Scientist: The target is ribonuclease VapC22: MQNINNGLVLDTHVLLWSLLQPEELSEQIKHKINLAQENSQLFLSSISLWEIAILNFKKRINIYKPIKDFLNSITNINGLSIKDISPEIAAESISLMDDFHGAPADRIIVATVKCLGATLLTRDQKILNWAKLGHIKSISI

The starting nanobody, numbered sequentially rather than by an antibody scheme, is: QLQLVESGGGLVQAGGSMRLSCAASRNSNLLIMGWHRQAPGKQRELVAKIIAEGTLYADSVKGRFTISRDNTKNTVYLQMNSLKVEDTAVYYCAAGRLLLSLGYWGQGTQVTVSS

Colleague: Every structure and every effect on binding here is a computational judgement from a prediction model, not a measurement.

Scientist: The first step gives the nanobody glycine in place of Asn29, valine in place of Ala52 and phenylalanine in place of Leu100. What happens?

Colleague: Asn29 grazes target Asn78, Ala52 rests on target Ser73, and Leu100 sits among target Ser18, Leu25, Lys30 and Ile33. Predicted affinity is about unchanged, so the starting design stays the reference, our best so far. Val52 shifts to target Phe70 and Phe100 adds packing against target Pro22 and Asn34, while binder Leu99 leaves target Leu19. Gains and losses may cancel.

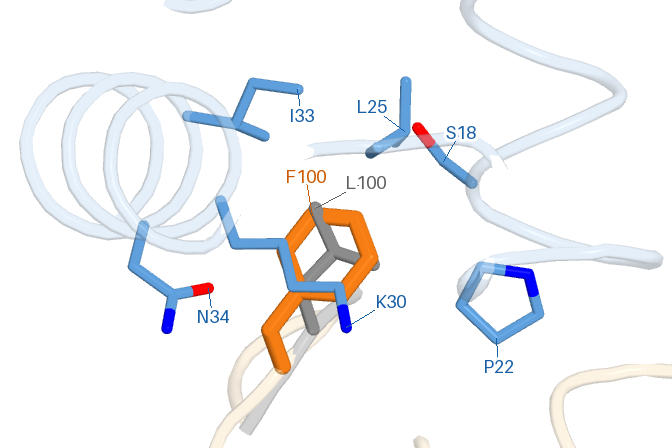
Phenylalanine (orange) in place of Leu100 (gray), with target residues including Ser18, Pro22 and Ile33 in blue. These views use one predicted model apiece and draw its polar contacts as dashes; some don't hold up in repeat predictions, and the text doesn't count them.

Scientist: What about histidine in place of Leu56, with phenylalanine in place of both Leu100 and Leu102?

Colleague: Leu56, in CDR2, only brushes target Leu20. In CDR3, Leu100 occupies that same helical pocket and Leu102 has no steady partner. The variant ranks better and becomes the reference. His56 lies against target Leu20 and Pro22, Phe100 again reaches Pro22 and Asn34, and Phe102 stays unengaged. Fuller packing around Pro22 may explain it, though no single mutation can take the credit.

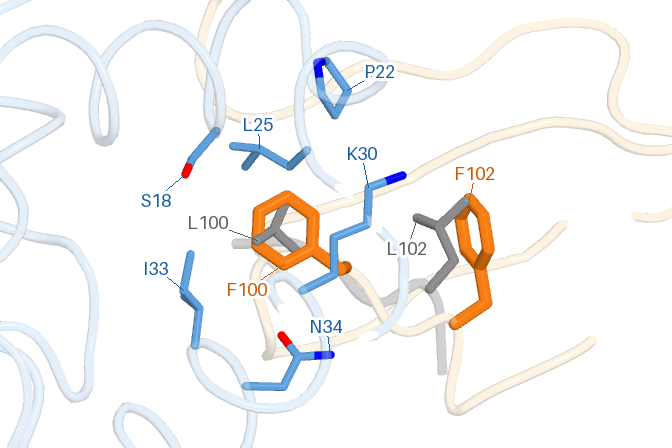
Phenylalanine in place of Leu100 and Leu102, with target Pro22, Leu25, Ile33 and Asn34.

Scientist: And valine in place of Gly54, alone?

Colleague: Gly54, in CDR2, makes faint contact with target Leu19 and Leu20. Predicted affinity rises, and the mutation is carried forward. Val54 settles against Leu20, and binder His56 gains a hydrogen bond to the backbone of Leu19. The added side chain probably covers hydrophobic surface and may steady the loop.

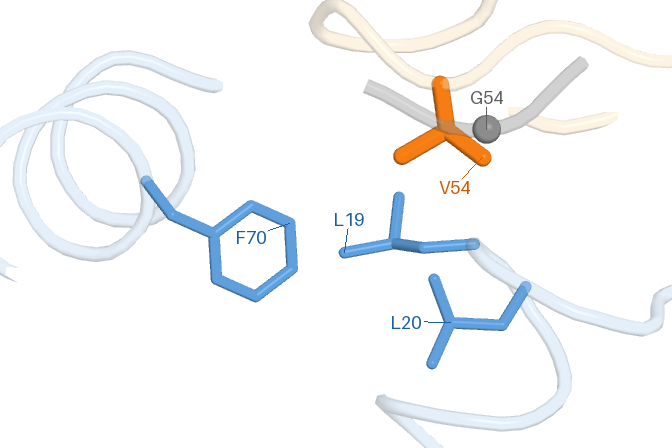
Valine in place of Gly54, with target Leu19, Leu20 and Phe70.

Scientist: How does methionine in place of Asn29 fare?

Colleague: In the reference, this CDR1 asparagine leans on target Asn78. The mutation is predicted to be tolerated, but is not kept. Met29 finds no lasting partner, which suggests that the Asn78 contact contributes little.

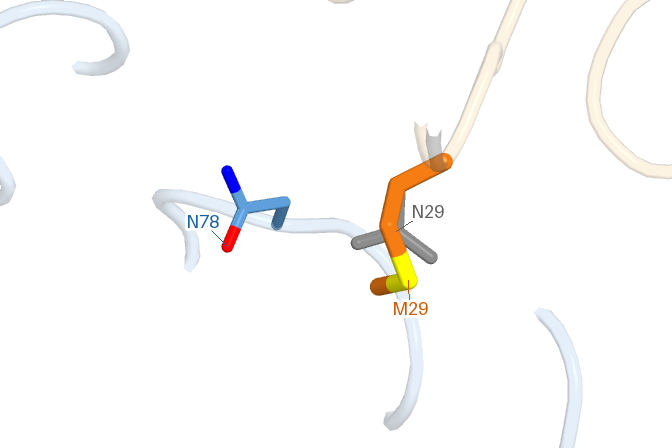
Methionine in place of Asn29, with target Asn78.

Scientist: Next come valine in place of Leu31, serine in place of Arg97 and glutamine in place of Phe100.

Colleague: Leu31 touches target Ile77, Arg97 makes a backbone hydrogen bond to target Gln37, and Phe100 fills its pocket. This step ranks far worse, and the reference stands. The nanobody cannot be placed reliably, so there are no new contacts to interpret. Polar glutamine may suit the largely hydrophobic pocket poorly, but the other mutations could also contribute.

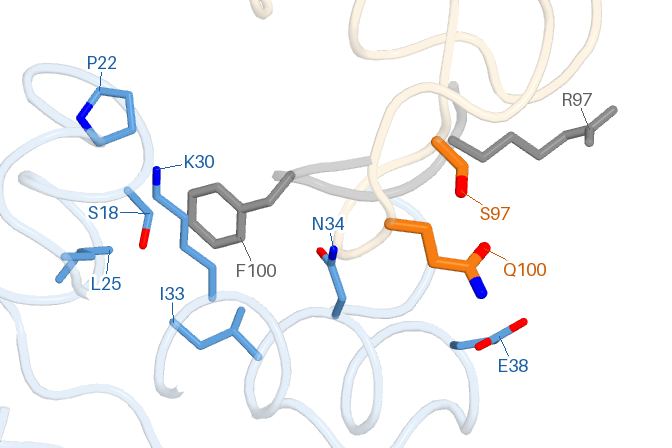
Glutamine in place of Phe100 and serine in place of Arg97, laid onto the reference pose, with target Leu25, Ile33 and Glu38.

Scientist: What of isoleucine in place of Leu31, leucine in place of Ile51 and valine in place of Ala52?

Colleague: Leu31 meets target Ile77, while Ile51 only skims target Ser18 and Leu19, and Ala52 skims target Leu19 and Ser73. The trio comes out ahead in the prediction and forms the new reference. Ile31 keeps Ile77, Leu51 presses on Leu19, and Val52 spans Leu19, Ser73 and Ile77. Together, these modest changes of hydrophobic shape seem to tighten a loose patch.

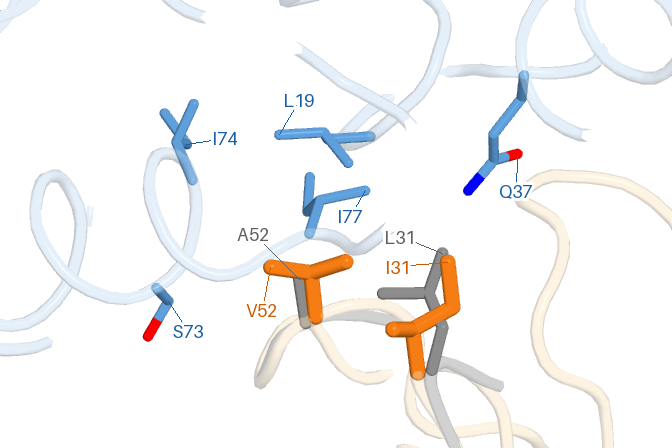
Valine in place of Ala52 and isoleucine in place of Leu31, with target Leu19, Ser73 and Ile77.

Scientist: Suppose we have alanine in place of Val52, and leucine in place of both His56 and Phe100.

Colleague: That restores the starting residues there. Val52 spans the patch just described, His56 engages target Leu19, Leu20 and Pro22, and Phe100 combines its pocket contacts with a backbone hydrogen bond to target Asn34. Predicted affinity falls sharply, so the reference holds. Ala52 hardly reaches the target, Leu56 retains only Pro22, and Leu100 loses Pro22 and Asn34. Thinner packing and lost hydrogen bonds probably share the blame.

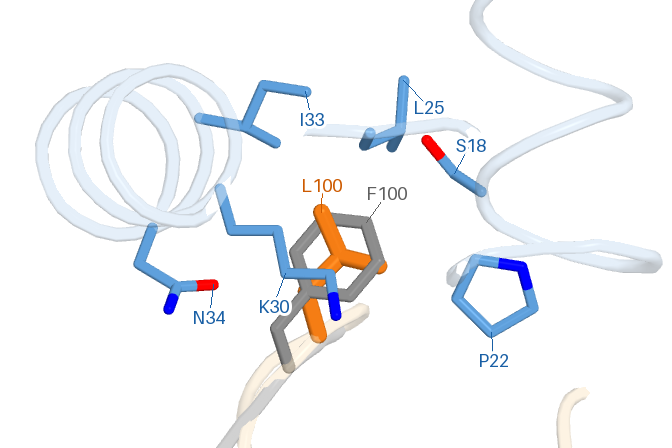
Leucine in place of Phe100, with target Pro22, Leu25, Ile33 and Asn34.

Scientist: And tryptophan in place of Lys49, phenylalanine in place of His56 and threonine in place of Phe100?

Colleague: Lys49, in CDR2, lightly contacts target Pro22, which His56 and Phe100 both lie against. The modelled interface deteriorates badly, and nothing is kept. No dependable arrangement emerges, leaving only inference: phenylalanine cannot make histidine's side-chain hydrogen bond, threonine is small for the pocket, and tryptophan may crowd its neighbours.

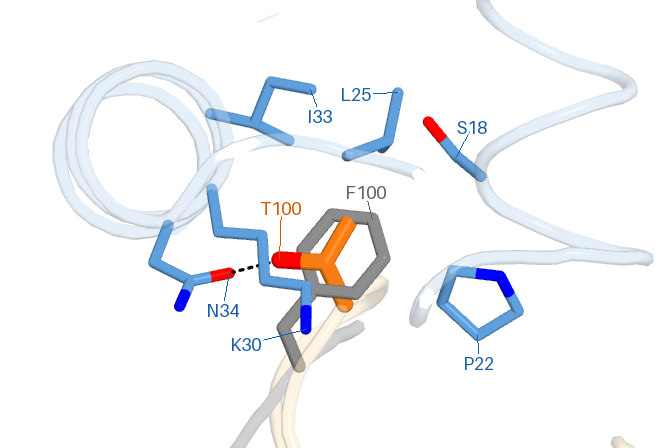
Threonine in place of Phe100, with target Ser18, Pro22, Leu25 and Ile33.

Scientist: What follows from glycine in place of both Asn29 and Glu53, plus asparagine in place of His56?

Colleague: Asn29 contacts target Asn78. Glu53 forms a salt bridge with target Lys65 and a hydrogen bond with target Ser73, while His56 bonds to the backbone of target Leu19. This variant comes out behind in the prediction and is dropped. Only glancing contacts remain at these positions, with target Asn78, Lys65 and Leu20. Losing the CDR2 polar bonds is a plausible cause.

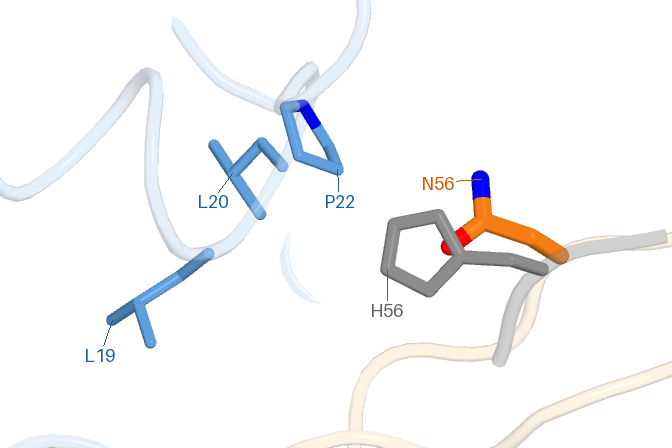
Asparagine in place of His56, with target Leu19, Leu20 and Pro22.

Scientist: What does glycine in place of Asn29 do by itself?

Colleague: Asn29 again starts against target Asn78. The design ranks about level, leaving the reference unchanged. Gly29 scarcely reaches Asn78, so the previous loss more likely comes from position 53, position 56 or both.

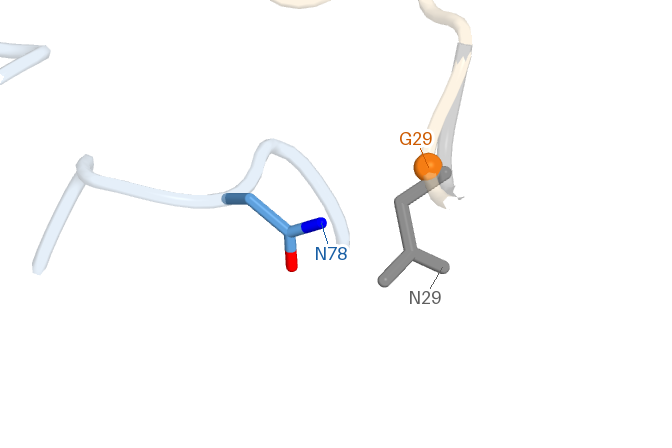
Glycine in place of Asn29, with target Asn78.

Scientist: Now consider histidine in place of both Leu98 and Leu99, with isoleucine in place of Phe100.

Colleague: Leu98 lies along target Asn34, Gln37 and Glu38, Leu99 has a backbone hydrogen bond to Gln37, and Phe100 occupies the adjoining pocket. The combination is predicted to be very damaging and is discarded. Its placement is too uncertain to read contacts from. More polar side chains and a smaller pocket residue may undo the fit of CDR3 along this helix.

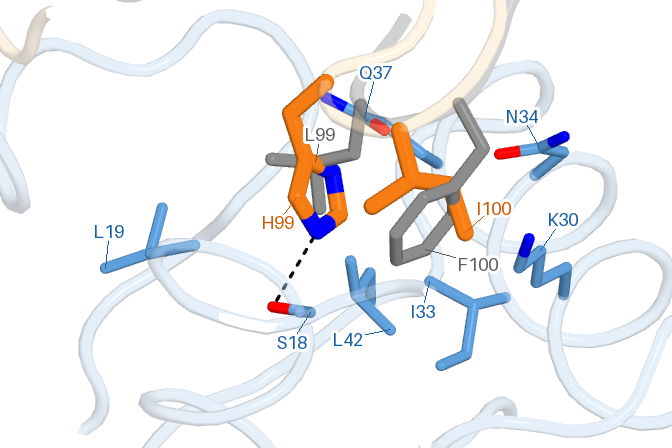
Isoleucine in place of Phe100 and histidine in place of Leu99, with target Ile33, Asn34 and Gln37.

Scientist: How about histidine in place of Leu51, isoleucine in place of Leu99 and tyrosine in place of Phe100?

Colleague: Leu51 rests on target Leu19, Leu99 bonds to target Gln37, and Phe100 sits beside target Ser18 in the pocket. The result ranks far worse, so the reference remains. Yet Tyr100 keeps the pocket contacts and adds hydrogen bonds to Ser18, and Ile99 keeps the backbone bond and adds packing. His51 loosens from Leu19. The contacts do not readily explain so large a drop, although burying polar groups may cost more than the new bonds repay.

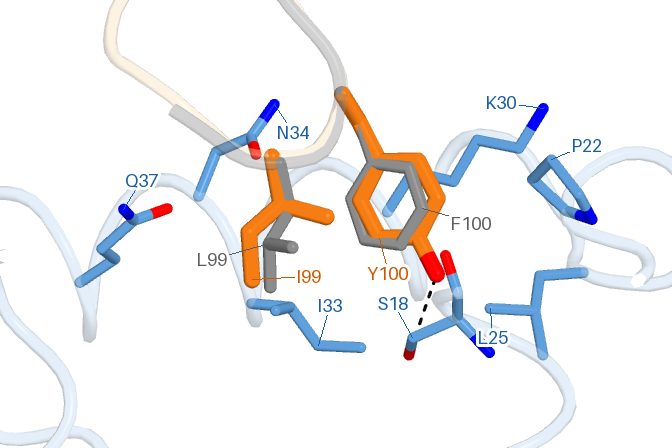
Tyrosine in place of Phe100 and isoleucine in place of Leu99, with target Ser18, Ile33 and Gln37.

Scientist: And glutamate in place of Arg97?

Colleague: Arg97 reaches target Gln37 through a backbone hydrogen bond. Predicted affinity holds about steady, and the reference keeps arginine. Glu97 makes the same bond, which probably explains why reversing the side chain's charge matters so little.

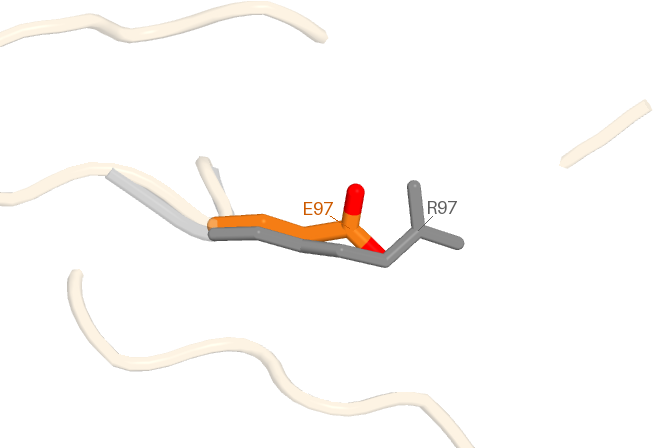
Glutamate in place of Arg97, with no target residue close enough to draw.

Scientist: What about serine in place of Gly103?

Colleague: This CDR3 glycine has no stable contact with the target. The mutation is predicted to be neutral and is not adopted. Ser103 has none either, so the position appears to lie outside the interface.

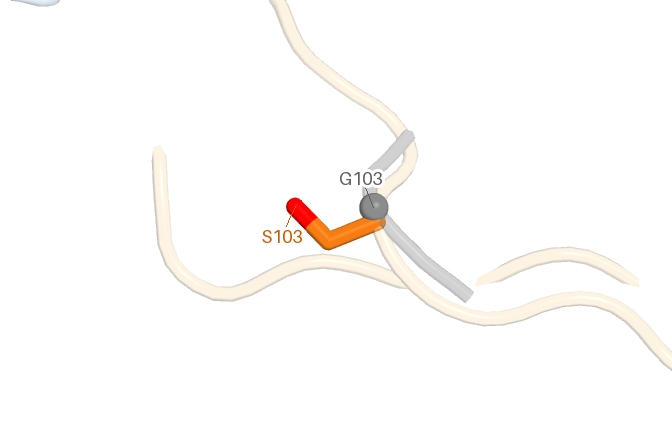
Serine in place of Gly103, with no target residue near enough to show.

Scientist: And methionine in place of Val52, leucine in place of Arg97 and isoleucine in place of Phe100?

Colleague: Val52 contacts target Leu19, Ser73 and Ile77, Arg97 bonds to target Gln37, and Phe100 fills the pocket. The variant comes out far behind in the prediction and is set aside. Met52 trades Leu19 for target Ile74, Leu97 loses the bond, and Ile100 gives up target Pro22, Leu25 and Asn34. Binder His56 also releases target Leu19 and Leu20. New contacts from binder Leu99 and Ser101 apparently cannot offset losses across both loops.

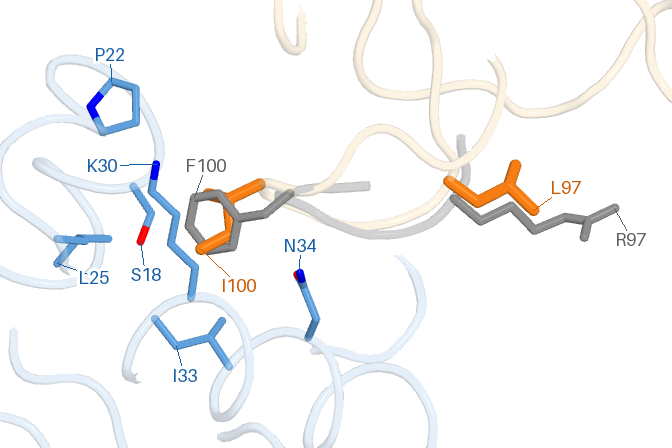
Isoleucine in place of Phe100 and leucine in place of Arg97, with target Pro22, Leu25 and Asn34.

Scientist: Which design is best overall?

Colleague: The reference from the sixth step, carrying Ile31, Leu51, Val52, Val54, His56, Phe100 and Phe102. It ranks far better than the start, and its interface is confidently predicted: QLQLVESGGGLVQAGGSMRLSCAASRNSNLIIMGWHRQAPGKQRELVAKILVEVTHYADSVKGRFTISRDNTKNTVYLQMNSLKVEDTAVYYCAAGRLLFSFGYWGQGTQVTVSS

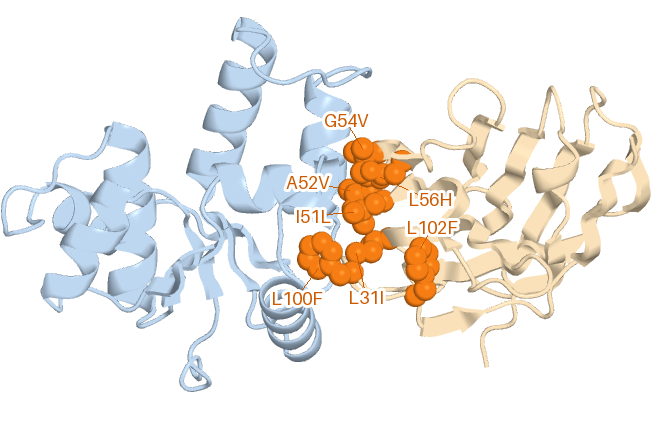
The final complex, with the target pale blue, the nanobody pale orange and the mutated side chains as orange spheres.

Scientist: So what does this target want from a binder?

Colleague: The predictions favor hydrophobic packing on its helices, supported by well-placed polar bonds. In CDR3, that means Phe100 in the pocket around target Pro22, Leu25 and Ile33, Leu98 along the helix, and backbone bonds to target Asn34 and Gln37. In CDR1 and CDR2, they favor aliphatic side chains at 31, 51, 52 and 54, covering target Leu19, Leu20, Phe70 and Ile77. His56 supplies a hydrogen bond to the target backbone, and Glu53 pairs with target Lys65. Only Val54 shows its predicted benefit in isolation, while binder positions 29, 97 and 103 tolerate the single mutations tried.

The predictions argue against stripping the polar bonds from binder positions 53 and 56, or putting smaller or more polar residues at 100. Every variant that gives up Phe100 ranks far worse, although each also carries other mutations.